A methionine sits on a loop of the bacterial phosphohistidine phosphatase SixA, in a binding site that also holds a small nonpolar patch and many charged side chains. Here SixA is the target of a 67-residue minibinder. All structures and binding effects below are computed rather than measured, and the predictions could be mistaken.

Target sequence: MELYLVQHGEAKRKTEDPQRPLTGRGRDEVQRVAAFAARTGLKVSQVRHSGKRRAEETASILAEHLSPSEGVLAVPGLDPMDDVRPIAQALQKETAPLMLVGHLPFMDRLAGLLVTSNQDCSVVRFRMGGIVCLEGEGDDWAIRWVLTPELVA

Starting binder: NVNENGEELRKFYIPLDYVGKDGERKRAEFEITLYLKPGTSKDEIMEKIAKALPEEYQEVYREQLDQ

Predicted complex (target, then binder):
Amino acid sequence: MELYLVQHGEAKRKTEDPQRPLTGRGRDEVQRVAAFAARTGLKVSQVRHSGKRRAEETASILAEHLSPSEGVLAVPGLDPMDDVRPIAQALQKETAPLMLVGHLPFMDRLAGLLVTSNQDCSVVRFRMGGIVCLEGEGDDWAIRWVLTPELVA
Amino acid sequence: NVNENGEELRKFYIPLDYVGKDGERKRAEFEITLYLKPGTSKDEIMEKIAKALPEEYQEVYREQLDQ
């Protein structure tokens, strides 16, 4: 299956806005990445996010361009310090392409766990607003590509 | 693995992505080592990590983890 891991776009500081929405730069970067991904024919069945404002806004922009057939859903278990193992276990039952929008260190630990069986092994450098594509099944996962705002100027 | 007080040595990789006061995008990375009793809550671990970071990074860390 194809799995797309996304660190939310750049967000405002809490002192600027306690809800921490995306900055203008963050929105622009996510929109450019999403538009490029759509032009390459990237398909996802659903976009899931943590429910935090910055992740929700990122997911909404991605879904606007990617048109996931099963829509956008806030789910528990994607908070920055949540245990990655329940999500990794649930992925064993997924067959359709899936996108997860969340935070560090969670995304870093999840990628490490899937690729190396060790969540403490950092295997990819996430970028706010970027997409990491993994492909795999069972215990056999690999990173296929990384897409960042700088690559799609 | 476990010290004489029954605590486990835990290492935490803490990548921080943030915007500094000058609007410049910045990244800092820390490895934080803690001795933790079995069953230490997620909230207590998060607080212990925050206190172990240099003072200038503590608010950035809390923001990265915050609701």

At the start, the binder's two strands run past target residues Gln7, Glu10, Pro105 and Arg125. Its first helix meets the target's Met81 and Asp82, and its second reaches the target's basic Arg13, Lys14 and Arg20. All substitutions are in the binder, and each mutant is compared with the parent sequence, the best design up to that point.

Q: What does Q67N do at the binder's C-terminus?

A: Predicted binding is stronger. Glutamine only grazes target Lys52 and Arg54, whereas asparagine hydrogen-bonds to Lys52. The shorter side chain probably places its amide better. The substitution is carried forward.

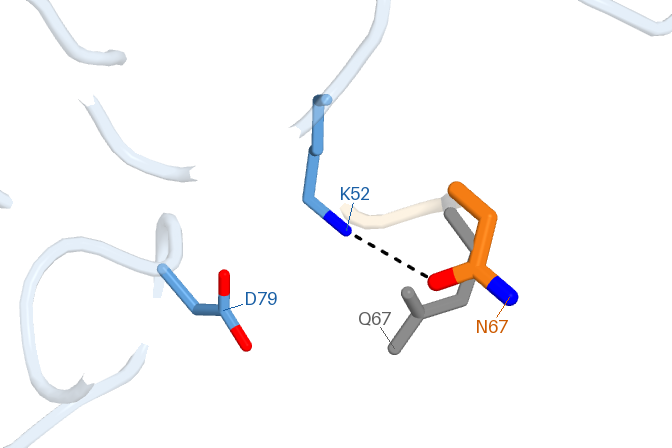
Q67N is shown near target Lys52 and Asp79, with the old side chain gray, the new one orange and target residues blue. Dashes in these pictures mark polar contacts in a single prediction; the description keeps to bonds found in a majority of the models.

Q: What about K11R+V19I+D66I, in the first strand and second helix?

A: The set is predicted to stabilize the complex and is kept. Binder Ile19 rests against target Arg13 as well as Glu10, while binder Arg11 just reaches target Asp120. Binder Ile66 gives up the aspartate's salt bridge to target Lys14. Extra packing may outweigh that loss, but no single substitution can be credited.

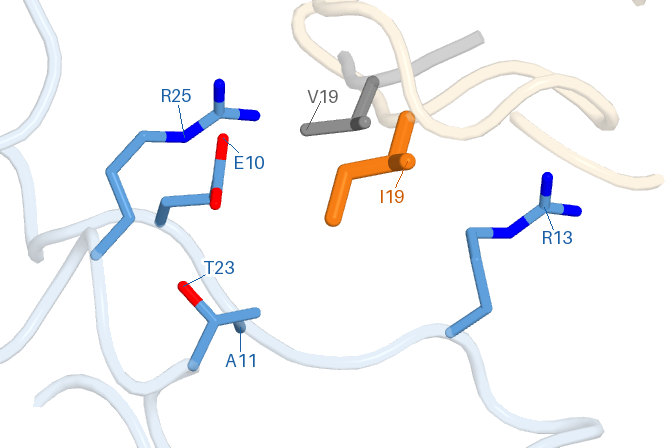
V19I is shown with target Glu10, Arg13 and Arg25.

Q: How does the second helix take E63H+L65I+I66D?

A: Predicted binding is much weaker, so the parent sequence stands. Binder Glu63 has a salt bridge to target Arg13 and a hydrogen bond to the Lys14 backbone; histidine retains only its own backbone bond to target Arg20. Binder Ile65 packs much as leucine does, and Asp66 gains salt bridges to target Lys14 and Arg20. Suspicion therefore falls on position 63.

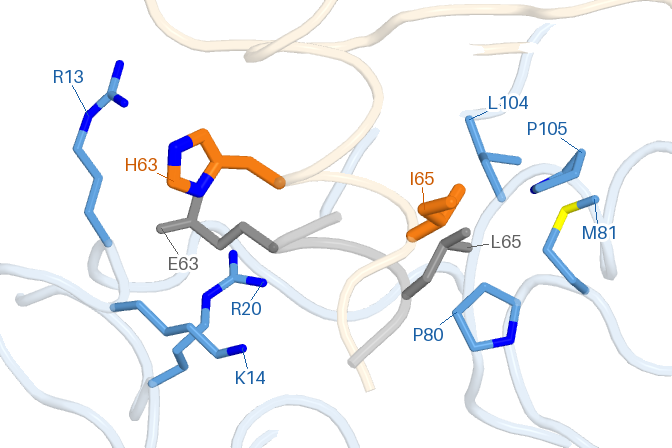
E63H and L65I are shown with target Arg13, Lys14, Arg20, Pro80 and Met81.

Q: What happens with E63H alone?

A: This mutant is far less likely to bind, by the model, and is dropped. It has no reliably predicted placement on the target, so its contacts cannot be read. A mostly neutral histidine ring is presumably a poor substitute for a carboxylate among the target's Arg13, Lys14 and Arg20.

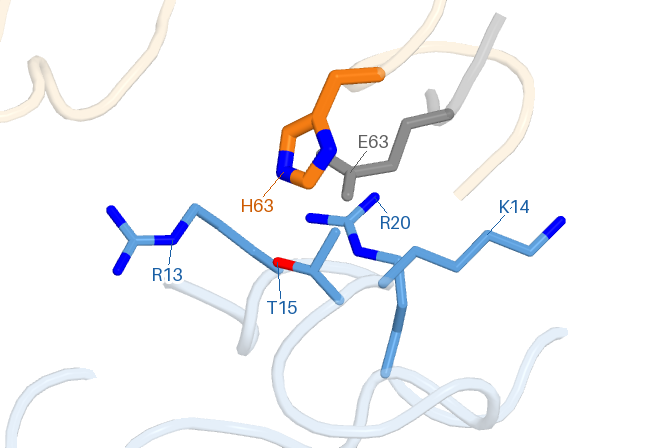
E63H is shown with target Arg13, Lys14, Thr15 and Arg20.

Q: What is the effect of I49W in the first helix?

A: It is predicted to destabilize the complex and is not kept. Tryptophan lies against target Met81, which isoleucine hardly reaches, but binder Ile19 loses its backbone bond to target Arg13. The bulky ring may shift the binder, though the contacts offer no clear explanation.

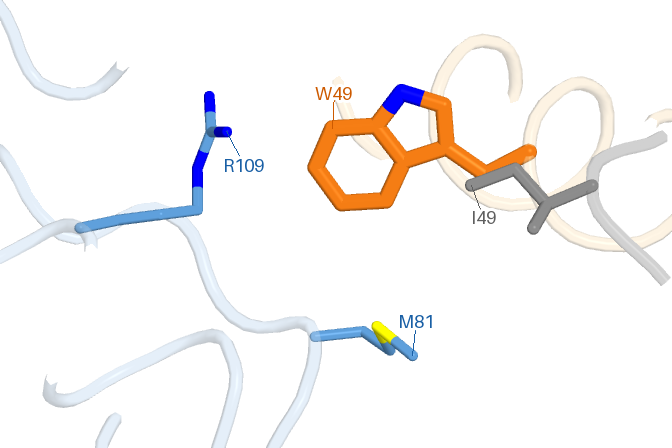
I49W is shown beside target Met81 and Arg109.

Q: How does Y61F+E63H, in the second helix, fare?

A: Predicted binding is far weaker, and the pair is discarded. Binder Phe61 gains contact with target Met81, but His63 merely brushes target Lys14 and Arg20, and the salt bridge to Arg13 is gone. The new aromatic contact does not rescue the histidine mutant.

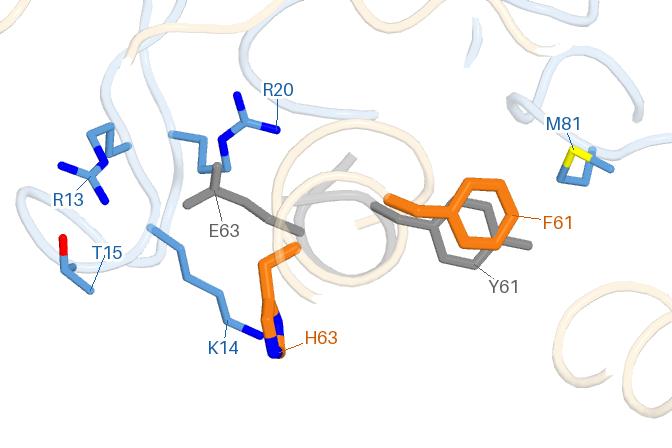
E63H and Y61F are shown with target Arg13, Lys14, Arg20 and Met81.

Q: And F12Y+M46I, in the first strand and first helix?

A: The mutant is more likely to bind, by the model, and becomes the parent sequence. Binder Tyr12 settles against target Met81 and Arg109, which phenylalanine only skims. Binder Ile46 maintains contact with Met81, and Ile49 joins it. The backbone of binder Arg11 also bonds to Arg109. A snugger fit around the methionine is plausible, though the two substitutions are not separated.

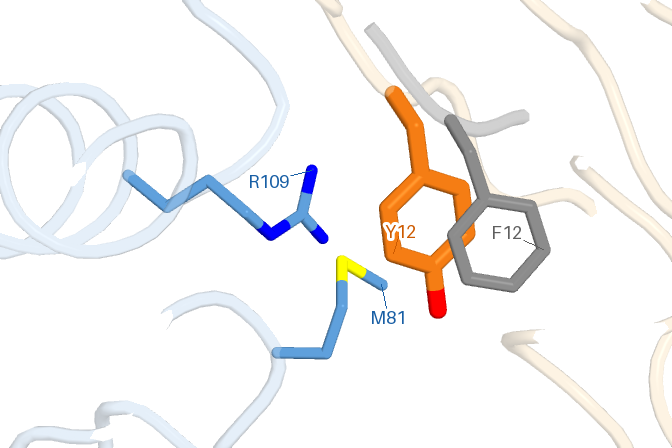
F12Y is shown with target Met81 and Arg109.

Q: What comes of Y18E+L65I, in the first strand and second helix?

A: Predicted binding is stronger, and both are carried forward. Binder Glu18 makes no lasting contact, and Ile65 holds target Met81 while leaving Pro80, so the local contacts explain little. The benefit may be indirect: binder Glu63 adds a salt bridge to target Arg20, and binder Arg27 hydrogen-bonds to target Gln7.

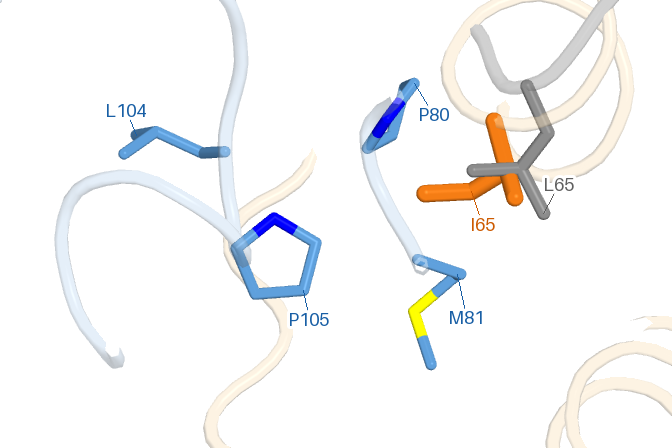
L65I is shown with target Pro80, Met81, Leu104 and Pro105.

Q: What does I46K+I65A+N67W do across the helices and tail?

A: It is predicted to destabilize the complex greatly and is set aside. Binder Lys46 brings positive charge near target Lys14, and the small Ala65 loses contact with target Met81. Binder Trp67 finds target His103 and Leu104, while the strands lose their hydrogen bonds to target Gln7. Repulsion, lost packing and a shifted fit could all contribute.

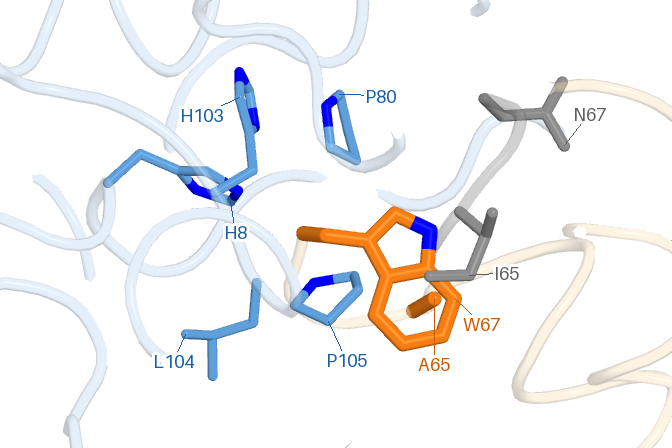
N67W and I65A are shown near target His8, Pro80, His103 and Leu104, with the old binder laid onto the new pose.

Q: What does I46N do in the first helix?

A: Predicted binding is weaker, so isoleucine stays. Asparagine scarcely meets target Met81, and binder Arg10 and Arg11 lose their hold on target Asp120. A small polar amide seems a poorer neighbor for methionine than a nonpolar side chain.

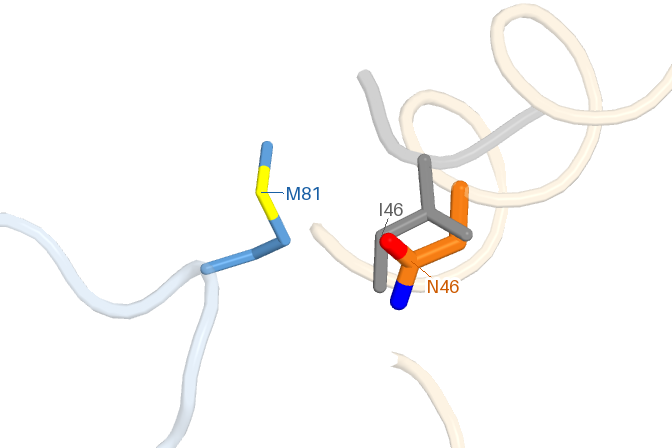
I46N is shown next to target Met81.

Q: How does the first strand respond to Y12D?

A: The mutant is much less likely to bind, by the model, and is rejected. Aspartate forms a salt bridge with target Arg109 but forfeits the ring's packing against it and Met81. Binder Arg11 also loses its backbone bonds to target Arg109 and Asp120. A charge pair apparently cannot replace a ring that helps seat the strand.

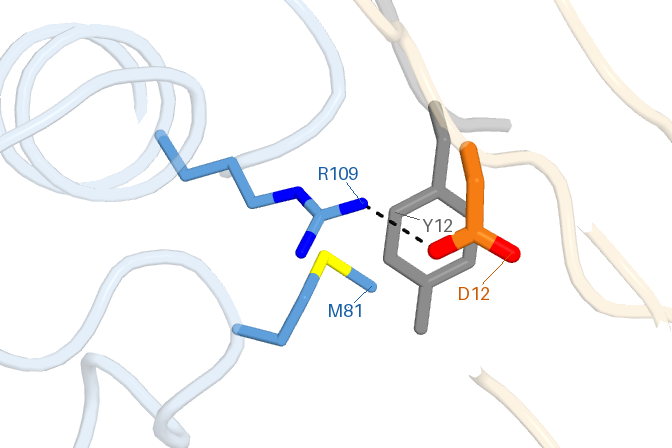
Y12D is shown with target Met81 and Arg109.

Q: What about R10Y+I19V+I65V, in the first strand and second helix?

A: Predicted binding is about the same, and the parent sequence is retained. Binder Tyr10 lacks arginine's salt bridge to target Asp120, while binder Glu59 gains one to target Lys14. The valines at 19 and 65 still meet target Glu10 and Met81, respectively. Either the changes are mild or they offset one another.

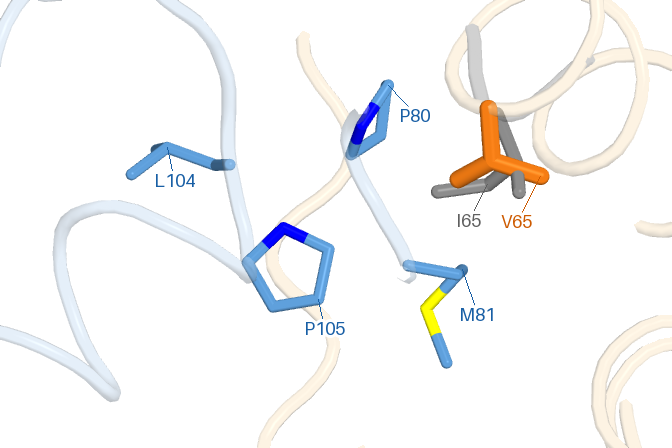
I65V is shown with target Pro80, Met81, Leu104 and Pro105.

Q: What follows from Y12D+E63A?

A: The pair is predicted to destabilize the complex severely and is dropped. Binder Asp12 again trades packing for a salt bridge to target Arg109, and binder Ala63 keeps only a backbone bond to target Arg20. Because Y12D is already very costly alone, the alanine's share is uncertain.

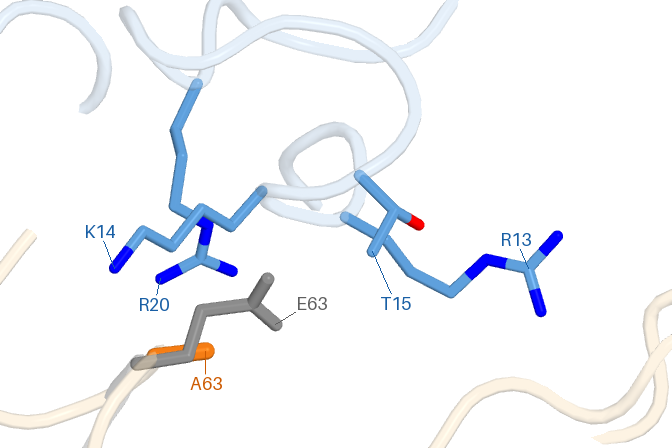
E63A is shown with target Arg13, Lys14, Thr15 and Arg20.

Q: How does I14M+I46V, in the first strand and first helix, compare?

A: Predicted binding is essentially unchanged, and neither is adopted. Binder Met14 leans on target Pro105 and binder Val46 on target Met81, as the isoleucines do. Both positions appear to allow some variation in nonpolar shape.

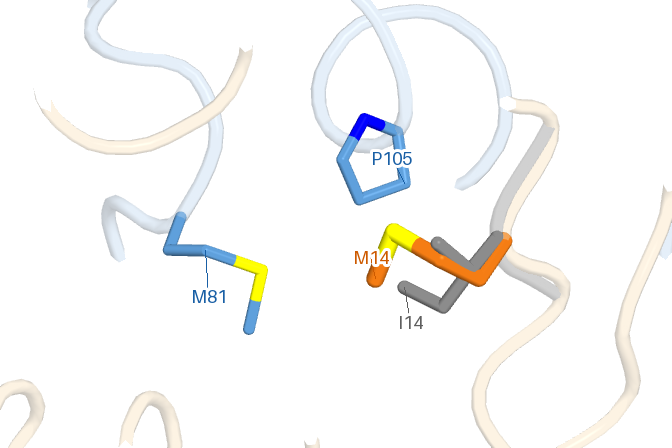
I14M is shown with target Met81 and Pro105.

Q: What happens with I14T+E59I+E63Q, in the first strand and second helix?

A: By the model, this mutant is far less likely to bind, and it is not kept. Its position on the target is too uncertain to assign contacts. Glutamine lacks the charge that pairs binder Glu63 with target Arg13 and Arg20, which fits the earlier results, but the other substitutions may also matter.

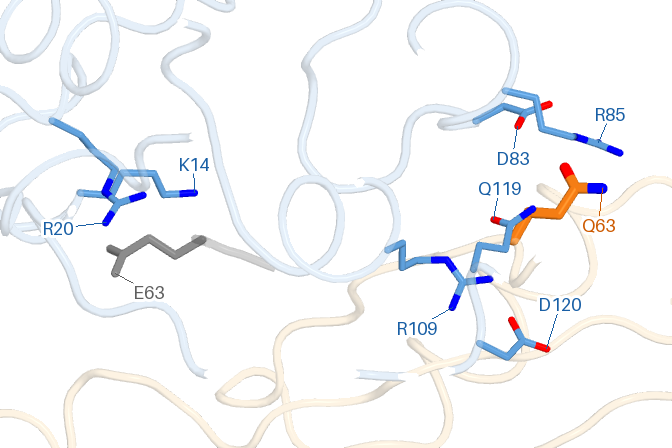
E63Q is shown with target residues including Lys14 and Arg20, with the mutant laid onto the earlier design's pose.

Q: And Y13K+K42N+N67H, in the first strand, first helix and tail?

A: Predicted binding is weaker, leaving the parent sequence in place. Binder Lys13 loses the tyrosine's contact with target Asp108. Binder Asn42 gives up both packing against target Met81 and a salt bridge to Asp82. Binder His67 adds a hydrogen bond to target Lys14, seemingly too little to compensate.

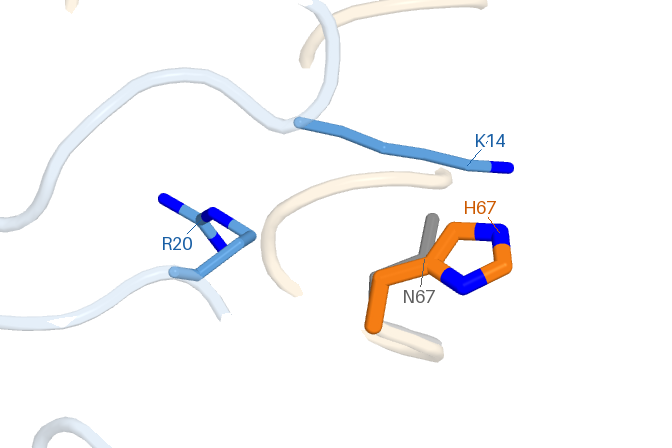
N67H is shown with target Lys14 and Arg20.

Q: What does D17T+I19T+R27V do to the two strands?

A: Predicted binding is much weaker, and the set is discarded. Binder Thr17 still touches target Met128 but no longer bonds to Gln7. Binder Val27 loses arginine's hydrogen bonds to target Gln7 and the Phe126 backbone, and binder Thr19 hardly reaches target Glu10. Losing this polar network probably matters, though no substitution is tested alone.

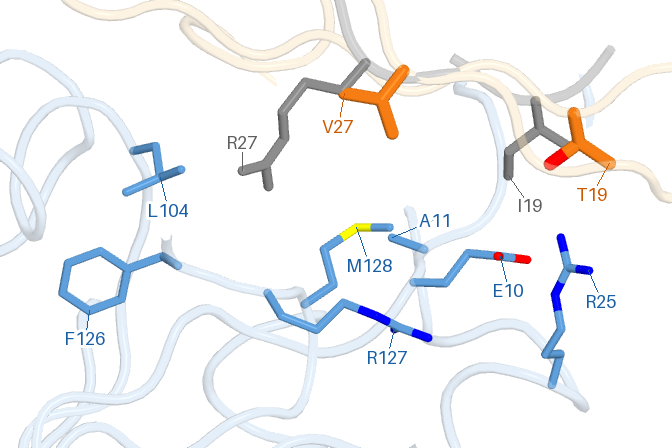
R27V and I19T are shown with target Glu10, Arg25, Phe126 and Met128.

Q: What is the effect of Y13R+D17E in the first strand?

A: It is predicted to destabilize the complex and is not adopted. Binder Arg13 exchanges target Asp108 for Ser122 and sits near the target's like-charged Arg125. Binder Glu17 keeps its charge, yet both it and binder Arg27 lose their bonds to target Gln7. Side-chain length may matter at 17, although repulsion at 13 could also explain the result.

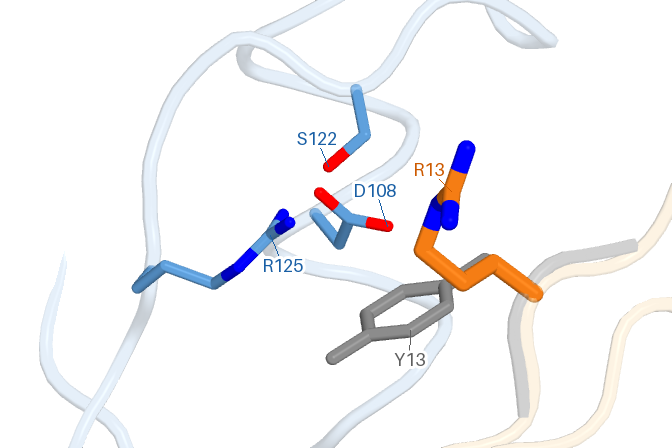
Y13R is shown with target Asp108, Ser122 and Arg125.

The best design carries K11R+F12Y+Y18E+V19I+M46I+L65I+D66I+Q67N, and its predicted binding is far stronger than that of the starting binder.

Final sequence: NVNENGEELRRYYIPLDEIGKDGERKRAEFEITLYLKPGTSKDEIIEKIAKALPEEYQEVYREQIIN

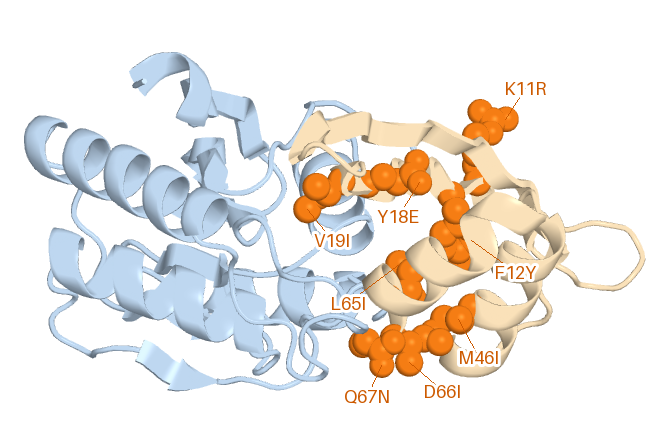
The final complex is shown with the target pale blue, the binder pale orange and side chains that differ from the start as orange spheres.

For this target, the predictions most clearly favor glutamate at binder position 63, facing the target's Arg13, Lys14 and Arg20, and an aromatic ring, here tyrosine, at 12, against the target's Met81 and Arg109. They also favor surrounding Met81 with medium-sized nonpolar side chains at binder positions 46, 49 and 65. Asparagine is preferred to glutamine at 67.

Evidence from combined substitutions supports keeping binder Asp17 and Arg27 for hydrogen bonds to target Gln7, binder Tyr13 against target Asp108, and binder Lys42 beside target Asp82. Binder positions 14 and 19 seem to accept similar nonpolar residues. The predictions argue against removing the charge at 63, or placing aspartate at 12, asparagine at 46 or tryptophan at 49, even where the change creates a new contact.